# Substitutions in a minibinder against a gamma-glutamylcyclotransferase family protein

The site on this Bacillaceae gamma-glutamylcyclotransferase family protein poses a mixed chemical problem. Aromatic and aliphatic side chains lie among glutamates, arginines and glycine-containing loops, so a binder must cover nonpolar surface while accommodating charges and backbone polar groups.

Target sequence: MKLFVYGTLMTGEGNHFFLTKARRLADRARVKGDLYDTGFGYPALVRGDGDVWGELYEVTSELLPAIDELEGFRAGRNWNLYYRTTTDVITNFGLQKALVYYYNKPVQSGNKIYSGDWKARS

Starting minibinder, 69 residues: QLPRKARRQIGPFVFYFEYDEDGDLHVDVYTIDDDGNLTYVGELFHPYAEVPGVDLEDEDVLPILFKPA

This is the structural model for those sequences.
């Protein structure tokens, strides 16, 4: 299965070790949406018309529960930190369907990352 | 009283959590293979001021200690 990541799981970010056994499919990809700084040191992807930049991985069913737990997501639970779903990912080799985590808490409009890129968040 | 140390296996990862004498939290992370062999992949250190009294058995401990997304 494919996973799109846009924050702390990316190459060079603090949680990238979670992907140590995953294959990177795209070094740079994008999804439609808006990106915010949560103010807690990690990003929030929400629905929107912007572009959010990230990386695309192939992940196993064994790895996915660990990523879900990092993201505070559990299927059937009402109050998740992030919600996992499928989205379209734009790559240099075409449109790909992948899993992504949407932030499931309020965001502050003043914390919008207009670049859509966590690595360019100033 | 909250536990001073914990071990959790989640998917292919094993996490070792331990509060030291100053109340600072140390996290060591390993991958585990099918034979039970551990390979070290890293550590995190959390000063007490950032994680006071975190329940190491909380099902949501990872997003509290690790910065998700």
């Amino acid at each position: 299965m494919k996973l799109f990541v846009y924050g702390t799981l990316m190459t060079g970010e603090g949680n990238h070790f979670f992907l140590t056994k995953a294959r990177r499919l795209a070094d740079r990809a994008r999804v439609k949406g808006d990106l915010y700084d949560t103010g807690f040191g990690y990003p929030a992807l929400v629905r929107g018309d912007g572009d959010v930049w990230g990386e695309l991985y192939e992940v196993t069913s064994e790895l996915l529960p660990a990523i879900d737990e990092l993201e505070g997501f559990r299927a059937g639970r009402n109050w998740n930190l992030y919600y996992r779903t499928t989205t379209d990912v734009i790559t240099n080799f075409g449109l790909q369907k992948a899993l992504v985590y949407y932030y499931n808490k309020p965001v502050q409009s003043g914390n919008k990352i207009y670049s859509g890129d966590w690595k360019a968040r100033s | 009283q909250l536990p001073r140390k914990a071990r959790r296996q989640i998917g292919p990862f094993v996490f070792y959590f331990e509060y030291d004498e100053d109340g600072d939290l140390h996290v060591d992370v390993y991958t585990i293979d099918d034979d039970g062999n551990l390979t070290y992949v890293g550590e995190l250190f959390h000063p007490y001021a950032e994680v006071p009294g975190v329940d190491l058995e909380d099902e949501d401990v990872l997003p509290i200690l690790f910065k998700p997304a």

All structures and binding outcomes described here, however plausible, are computed predictions and have not been measured. Each step modifies the best design so far, called the reference, and is compared with it.

## Step 1: L62->D

The substitution L62->D, in the binder's helix, ranks far worse than the starting design. Leucine rests against target E69 and L70, whereas the aspartate variant cannot be placed reliably. Losing nonpolar surface and bringing a negative charge beside a glutamate are both likely costs.

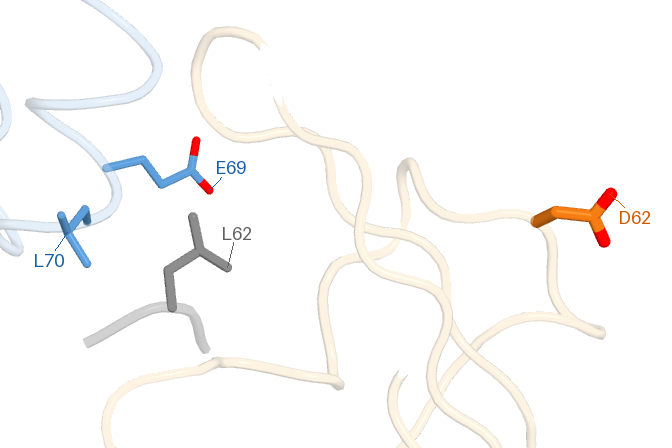
L62->D is overlaid on the reference pose, with the old side chain in gray, the new one in orange and target E69 and L70 in blue. Only one of the repeated predictions is pictured each time, with dashes for its possible hydrogen bonds; a bond that most other predictions lack is treated as absent in the text.

## Step 2: F66->Y

With F66->Y in the binder's C-terminal loop, the design ranks far worse. Phenylalanine lies against target N15, F17 and L70, but tyrosine only grazes N15 and L70, while binder L44 picks up target F17. The added hydroxyl may keep the ring from settling into this largely nonpolar patch.

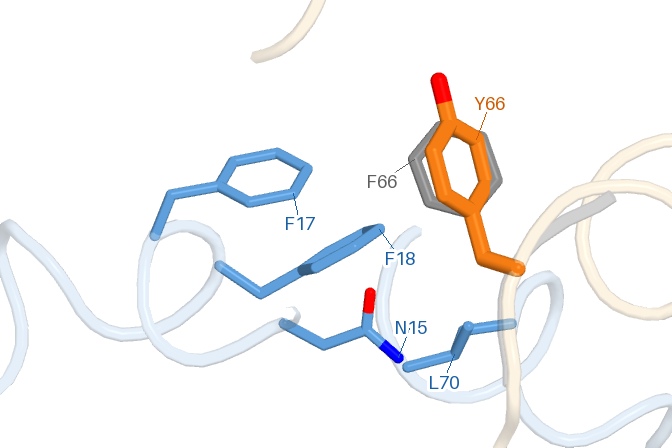
F66->Y is shown with target N15, F17, F18 and L70.

## Step 3: E59->R and A69->L

Together, the loop substitutions E59->R and A69->L rank far worse. In the reference, binder E59 forms a salt bridge with target R74. Binder A69 nestles against target Y6, P43 and Y82, and its backbone hydrogen-bonds to target G7, T8 and E71. The variant has no dependable binding mode, which could reflect repulsion between arginines, crowding by leucine, or both.

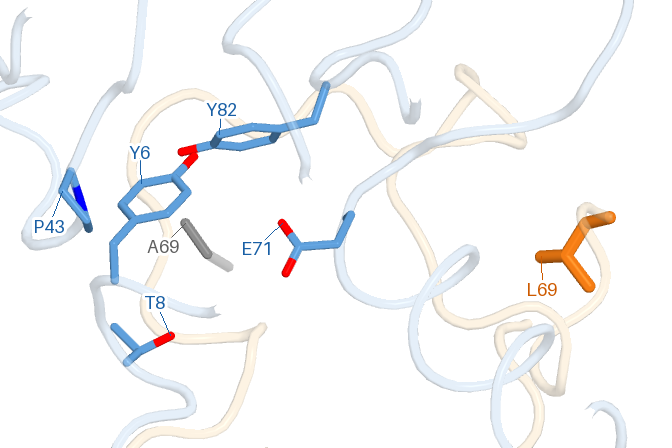
A69->L is overlaid on the reference pose among target Y6, T8, P43, E71 and Y82.

## Step 4: F13->E

F13->E, in the binder's second strand, ranks much worse. The original ring covers target F18, L63 and A66, and with glutamate the binder's placement becomes uncertain. These nonpolar side chains probably offer a carboxylate nothing in return for the water it must shed.

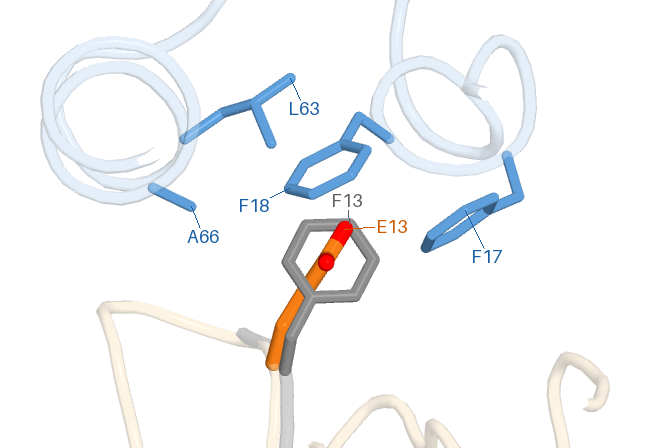
F13->E appears beside target F17, F18, L63 and A66.

## Step 5: I10->V and P63->A

Pairing I10->V in the first strand with P63->A in the helix leaves the ranking about level, and neither is kept. Valine preserves isoleucine's contacts with target A66 and E69. Alanine only brushes the area around target L70 and G72, where proline sits closely. Binder L62 loses target L70 and binder F66 loses target N15, while binder V41 gains target F17. These changes may be minor or may offset one another.

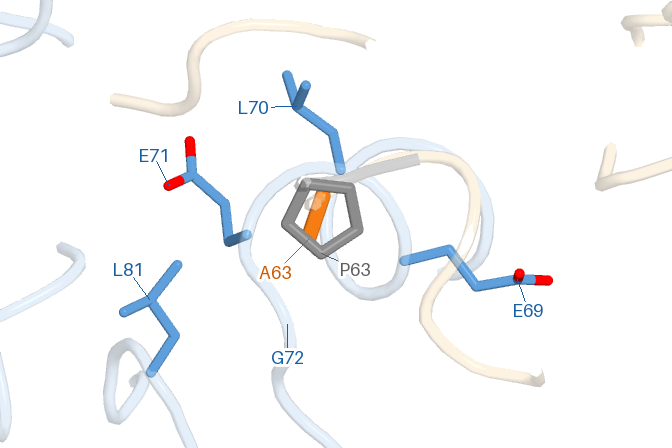
P63->A is shown with target E69, L70, E71, G72 and L81.

## Step 6: E59->P

The loop substitution E59->P ranks better and enters the reference. The salt bridge to target R74 disappears, leaving proline in light contact with target E69 and R74, and binder V41 gains target F17. The local contacts do not explain the gain, though proline's restricted backbone might steady the loop ahead of the helix.

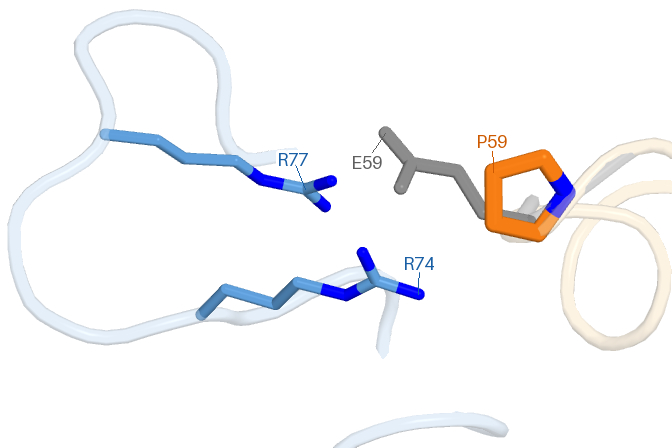
E59->P appears near target R74 and R77.

## Step 7: P12->I

P12->I, in the loop between the binder's first two strands, ranks about the same as the new reference and is not retained. Proline meets target L63, while isoleucine also reaches target K21 and E62, and binder I10 gains target P65. The broader contact brings no evident advantage here.

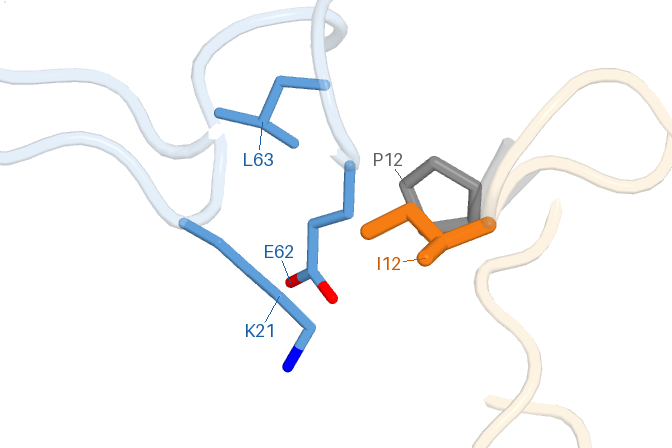
P12->I is shown with target K21, E62 and L63.

## Step 8: L62->W

Introducing L62->W into the helix makes the design rank far worse. Where leucine fits against target E69 and L70, tryptophan merely skims E69. Binder P63 also loses target L70, although binder P12 gains target K21. The bulky indole seems unable to let the helix sit as closely.

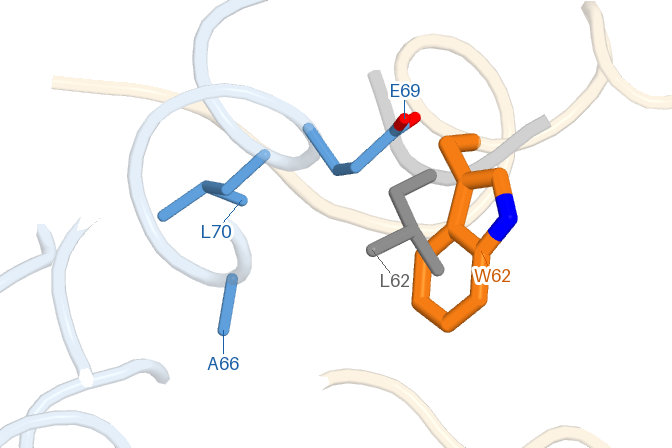
L62->W appears beside target A66, E69 and L70.

## Step 9: F15->Q and K67->N

The variant with F15->Q in the second strand and K67->N in the terminal loop ranks far worse. In the reference, binder F15 contacts target F18, while binder K67 lies along target G41 and Y42 and makes backbone hydrogen bonds to target T8 and N15. No convincing complex emerges for the variant. Both amides offer less nonpolar surface, but their effects cannot be separated.

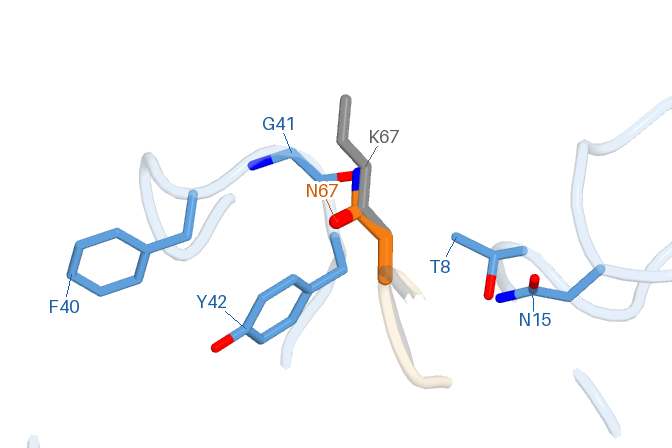
K67->N is shown with target T8, N15, F40, G41 and Y42.

## Step 10: L62->Y

L62->Y in the helix ranks much worse. Tyrosine keeps leucine's contact with target E69 but not with L70. Binder P12, P63 and F66 lose target L63, L70 and F17, respectively, while binder L44 gains target F17. Taken with aspartate and tryptophan, this suggests that the position needs leucine's size and shape as well as its nonpolar character.

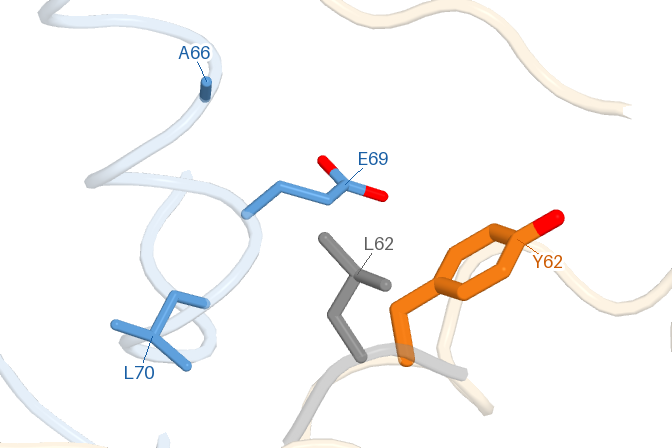
L62->Y appears with target A66, E69 and L70.

## Step 11: P68->L and A69->R

At the binder's C-terminus, P68->L with A69->R ranks far worse. Binder P68 ordinarily sits among target Y42, L70, E71 and Y82 and, like binder A69, hydrogen-bonds to target T8 through its backbone. The variant's position on the target is unresolved. Either larger side chain could keep the tail from approaching closely enough to form these bonds.

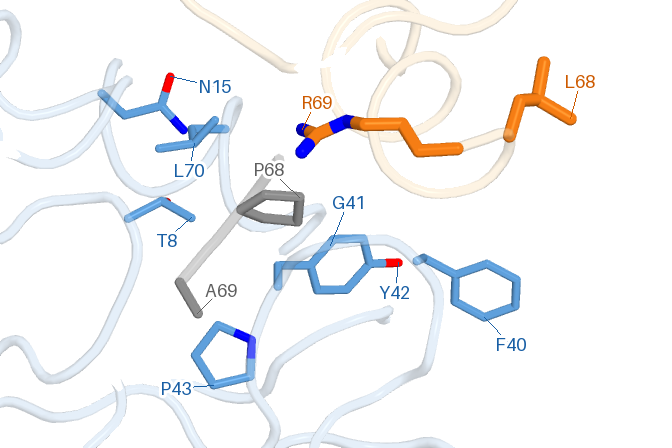
P68->L and A69->R are overlaid on the reference pose near target T8, N15, Y42, P43 and L70.

## Step 12: L62->E and F66->L

Combining L62->E in the helix with F66->L in the terminal loop gives a design that ranks far worse. Both original residues touch target L70, with binder L62 also meeting target E69 and binder F66 meeting target F17. The variant finds no reliable placement. Glutamate may share aspartate's drawbacks, but the loss of the aromatic ring could also contribute.

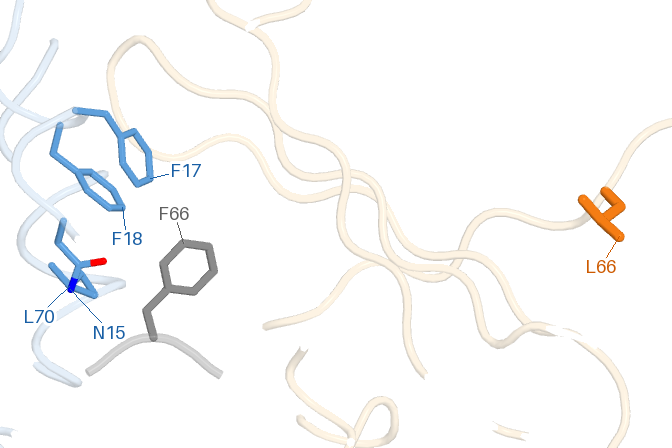
F66->L is overlaid on the reference pose beside target N15, F17, F18 and L70.

## Step 13: K67->V and P68->K

The neighbouring loop substitutions K67->V and P68->K rank much worse. The original pair lies against target Y42 and hydrogen-bonds to target T8, whereas the variant yields no trustworthy arrangement. Adding a beta-branched residue or removing proline's constraint might reshape the tail, although neither change is isolated.

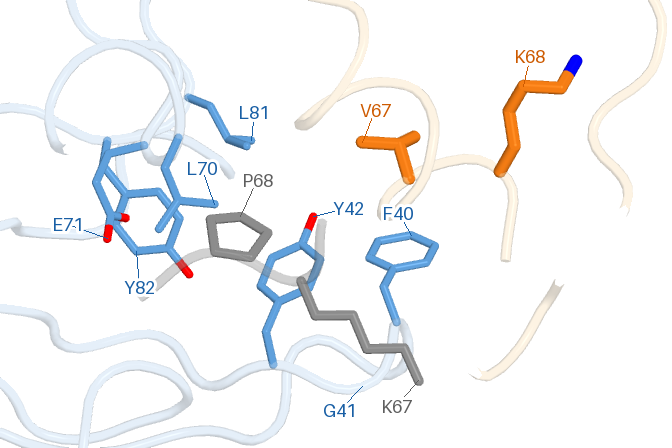
K67->V and P68->K are overlaid on the reference pose near target G41, Y42, L70, E71 and Y82.

## Step 14: G42->H

With G42->H in the binder's fourth strand, the design ranks better and becomes the reference. Glycine has no persistent target contact, but histidine rests on target F17, which binder V41 now releases. The imidazole plausibly covers this aromatic ring more effectively than the valine does.

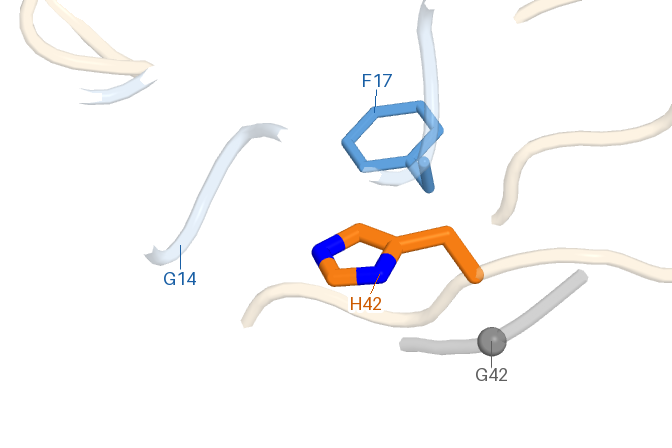
G42->H is shown with target G14 and F17.

## Step 15: P12->I and E43->H

P12->I in the loop and E43->H in the fourth strand together rank better, and both are carried forward. Isoleucine again extends the contact from target L63 to K21 and E62, while binder I10 gains target P65 and binder F13 gains target T20. Binder position 43 makes no lasting target contact before or after. Since P12->I alone is neutral in step 7, the gain could come from E43->H, from the pair, or from the presence of binder H42.

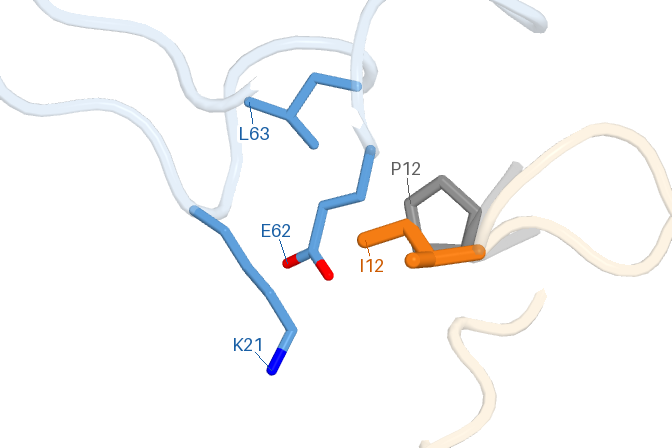
P12->I appears beside target K21, E62 and L63.

## Step 16: D28->Y and Y40->F

The ranking is essentially unchanged by D28->Y and Y40->F, in the third and fourth strands, and the reference stands. Neither position engages the target consistently in either design, which fits the outcome.

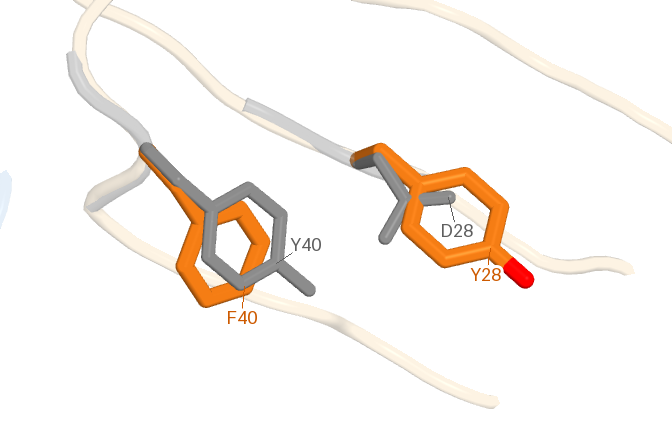
D28->Y and Y40->F are shown on the binder, with no target residue close enough to draw.

## Step 17: L25->V

L25->V, in the third strand, ranks on a par with the reference and is not adopted. Neither side chain holds a contact with the target. Binder F66 regains target N15 and L70, without apparent benefit.

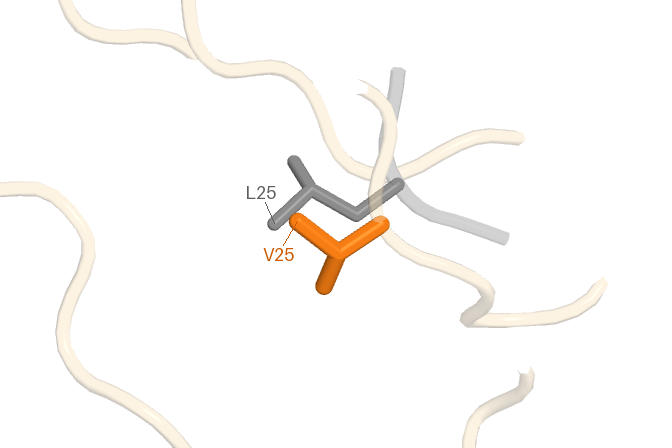
L25->V is shown on the binder, with no target residue near enough to include.

## The design with P12->I, G42->H, E43->H and E59->P

The best design overall comes from step 15. It ranks far better than the start, and its interface is predicted with confidence.

Final sequence: QLPRKARRQIGIFVFYFEYDEDGDLHVDVYTIDDDGNLTYVHHLFHPYAEVPGVDLEDPDVLPILFKPA

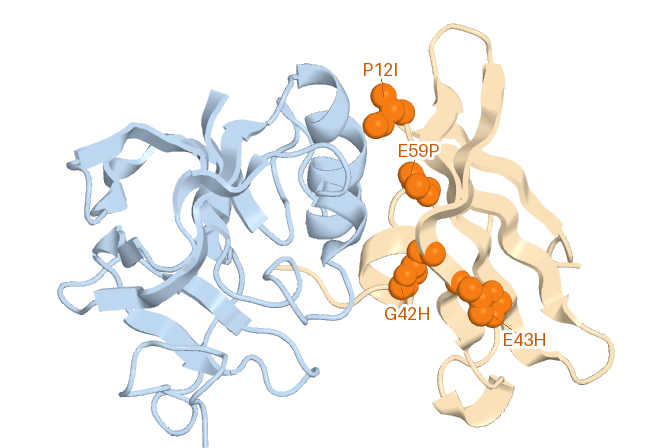
The final complex shows the target in pale blue and the binder in pale orange, with side chains that differ from the start as orange spheres.

## What the predictions favor at this site

The predictions favor keeping the binder's K67, P68 and A69 tail, whose backbone hydrogen-bonds to target G7, T8, N15 and E71. Every variant altering it ranks far worse, although each carries two substitutions. They also favor leucine at binder position 62, against target E69 and L70, and phenylalanine at binder positions 13 and 66, against target F18 and F17, respectively. Binder F15 also meets target F18, and binder R8 and D60 form salt bridges with target E69 and R77, but their individual importance is untested.

Around this core, the predictions favor histidine at binder position 42, on target F17, and proline at 59, even at the cost of a salt bridge. Binder I12 and H43 are supported only as a pair. The binder changes to avoid are acidic residues at 13 or 62, large aromatics at 62, tyrosine at 66 and, more tentatively, bulky side chains at 69.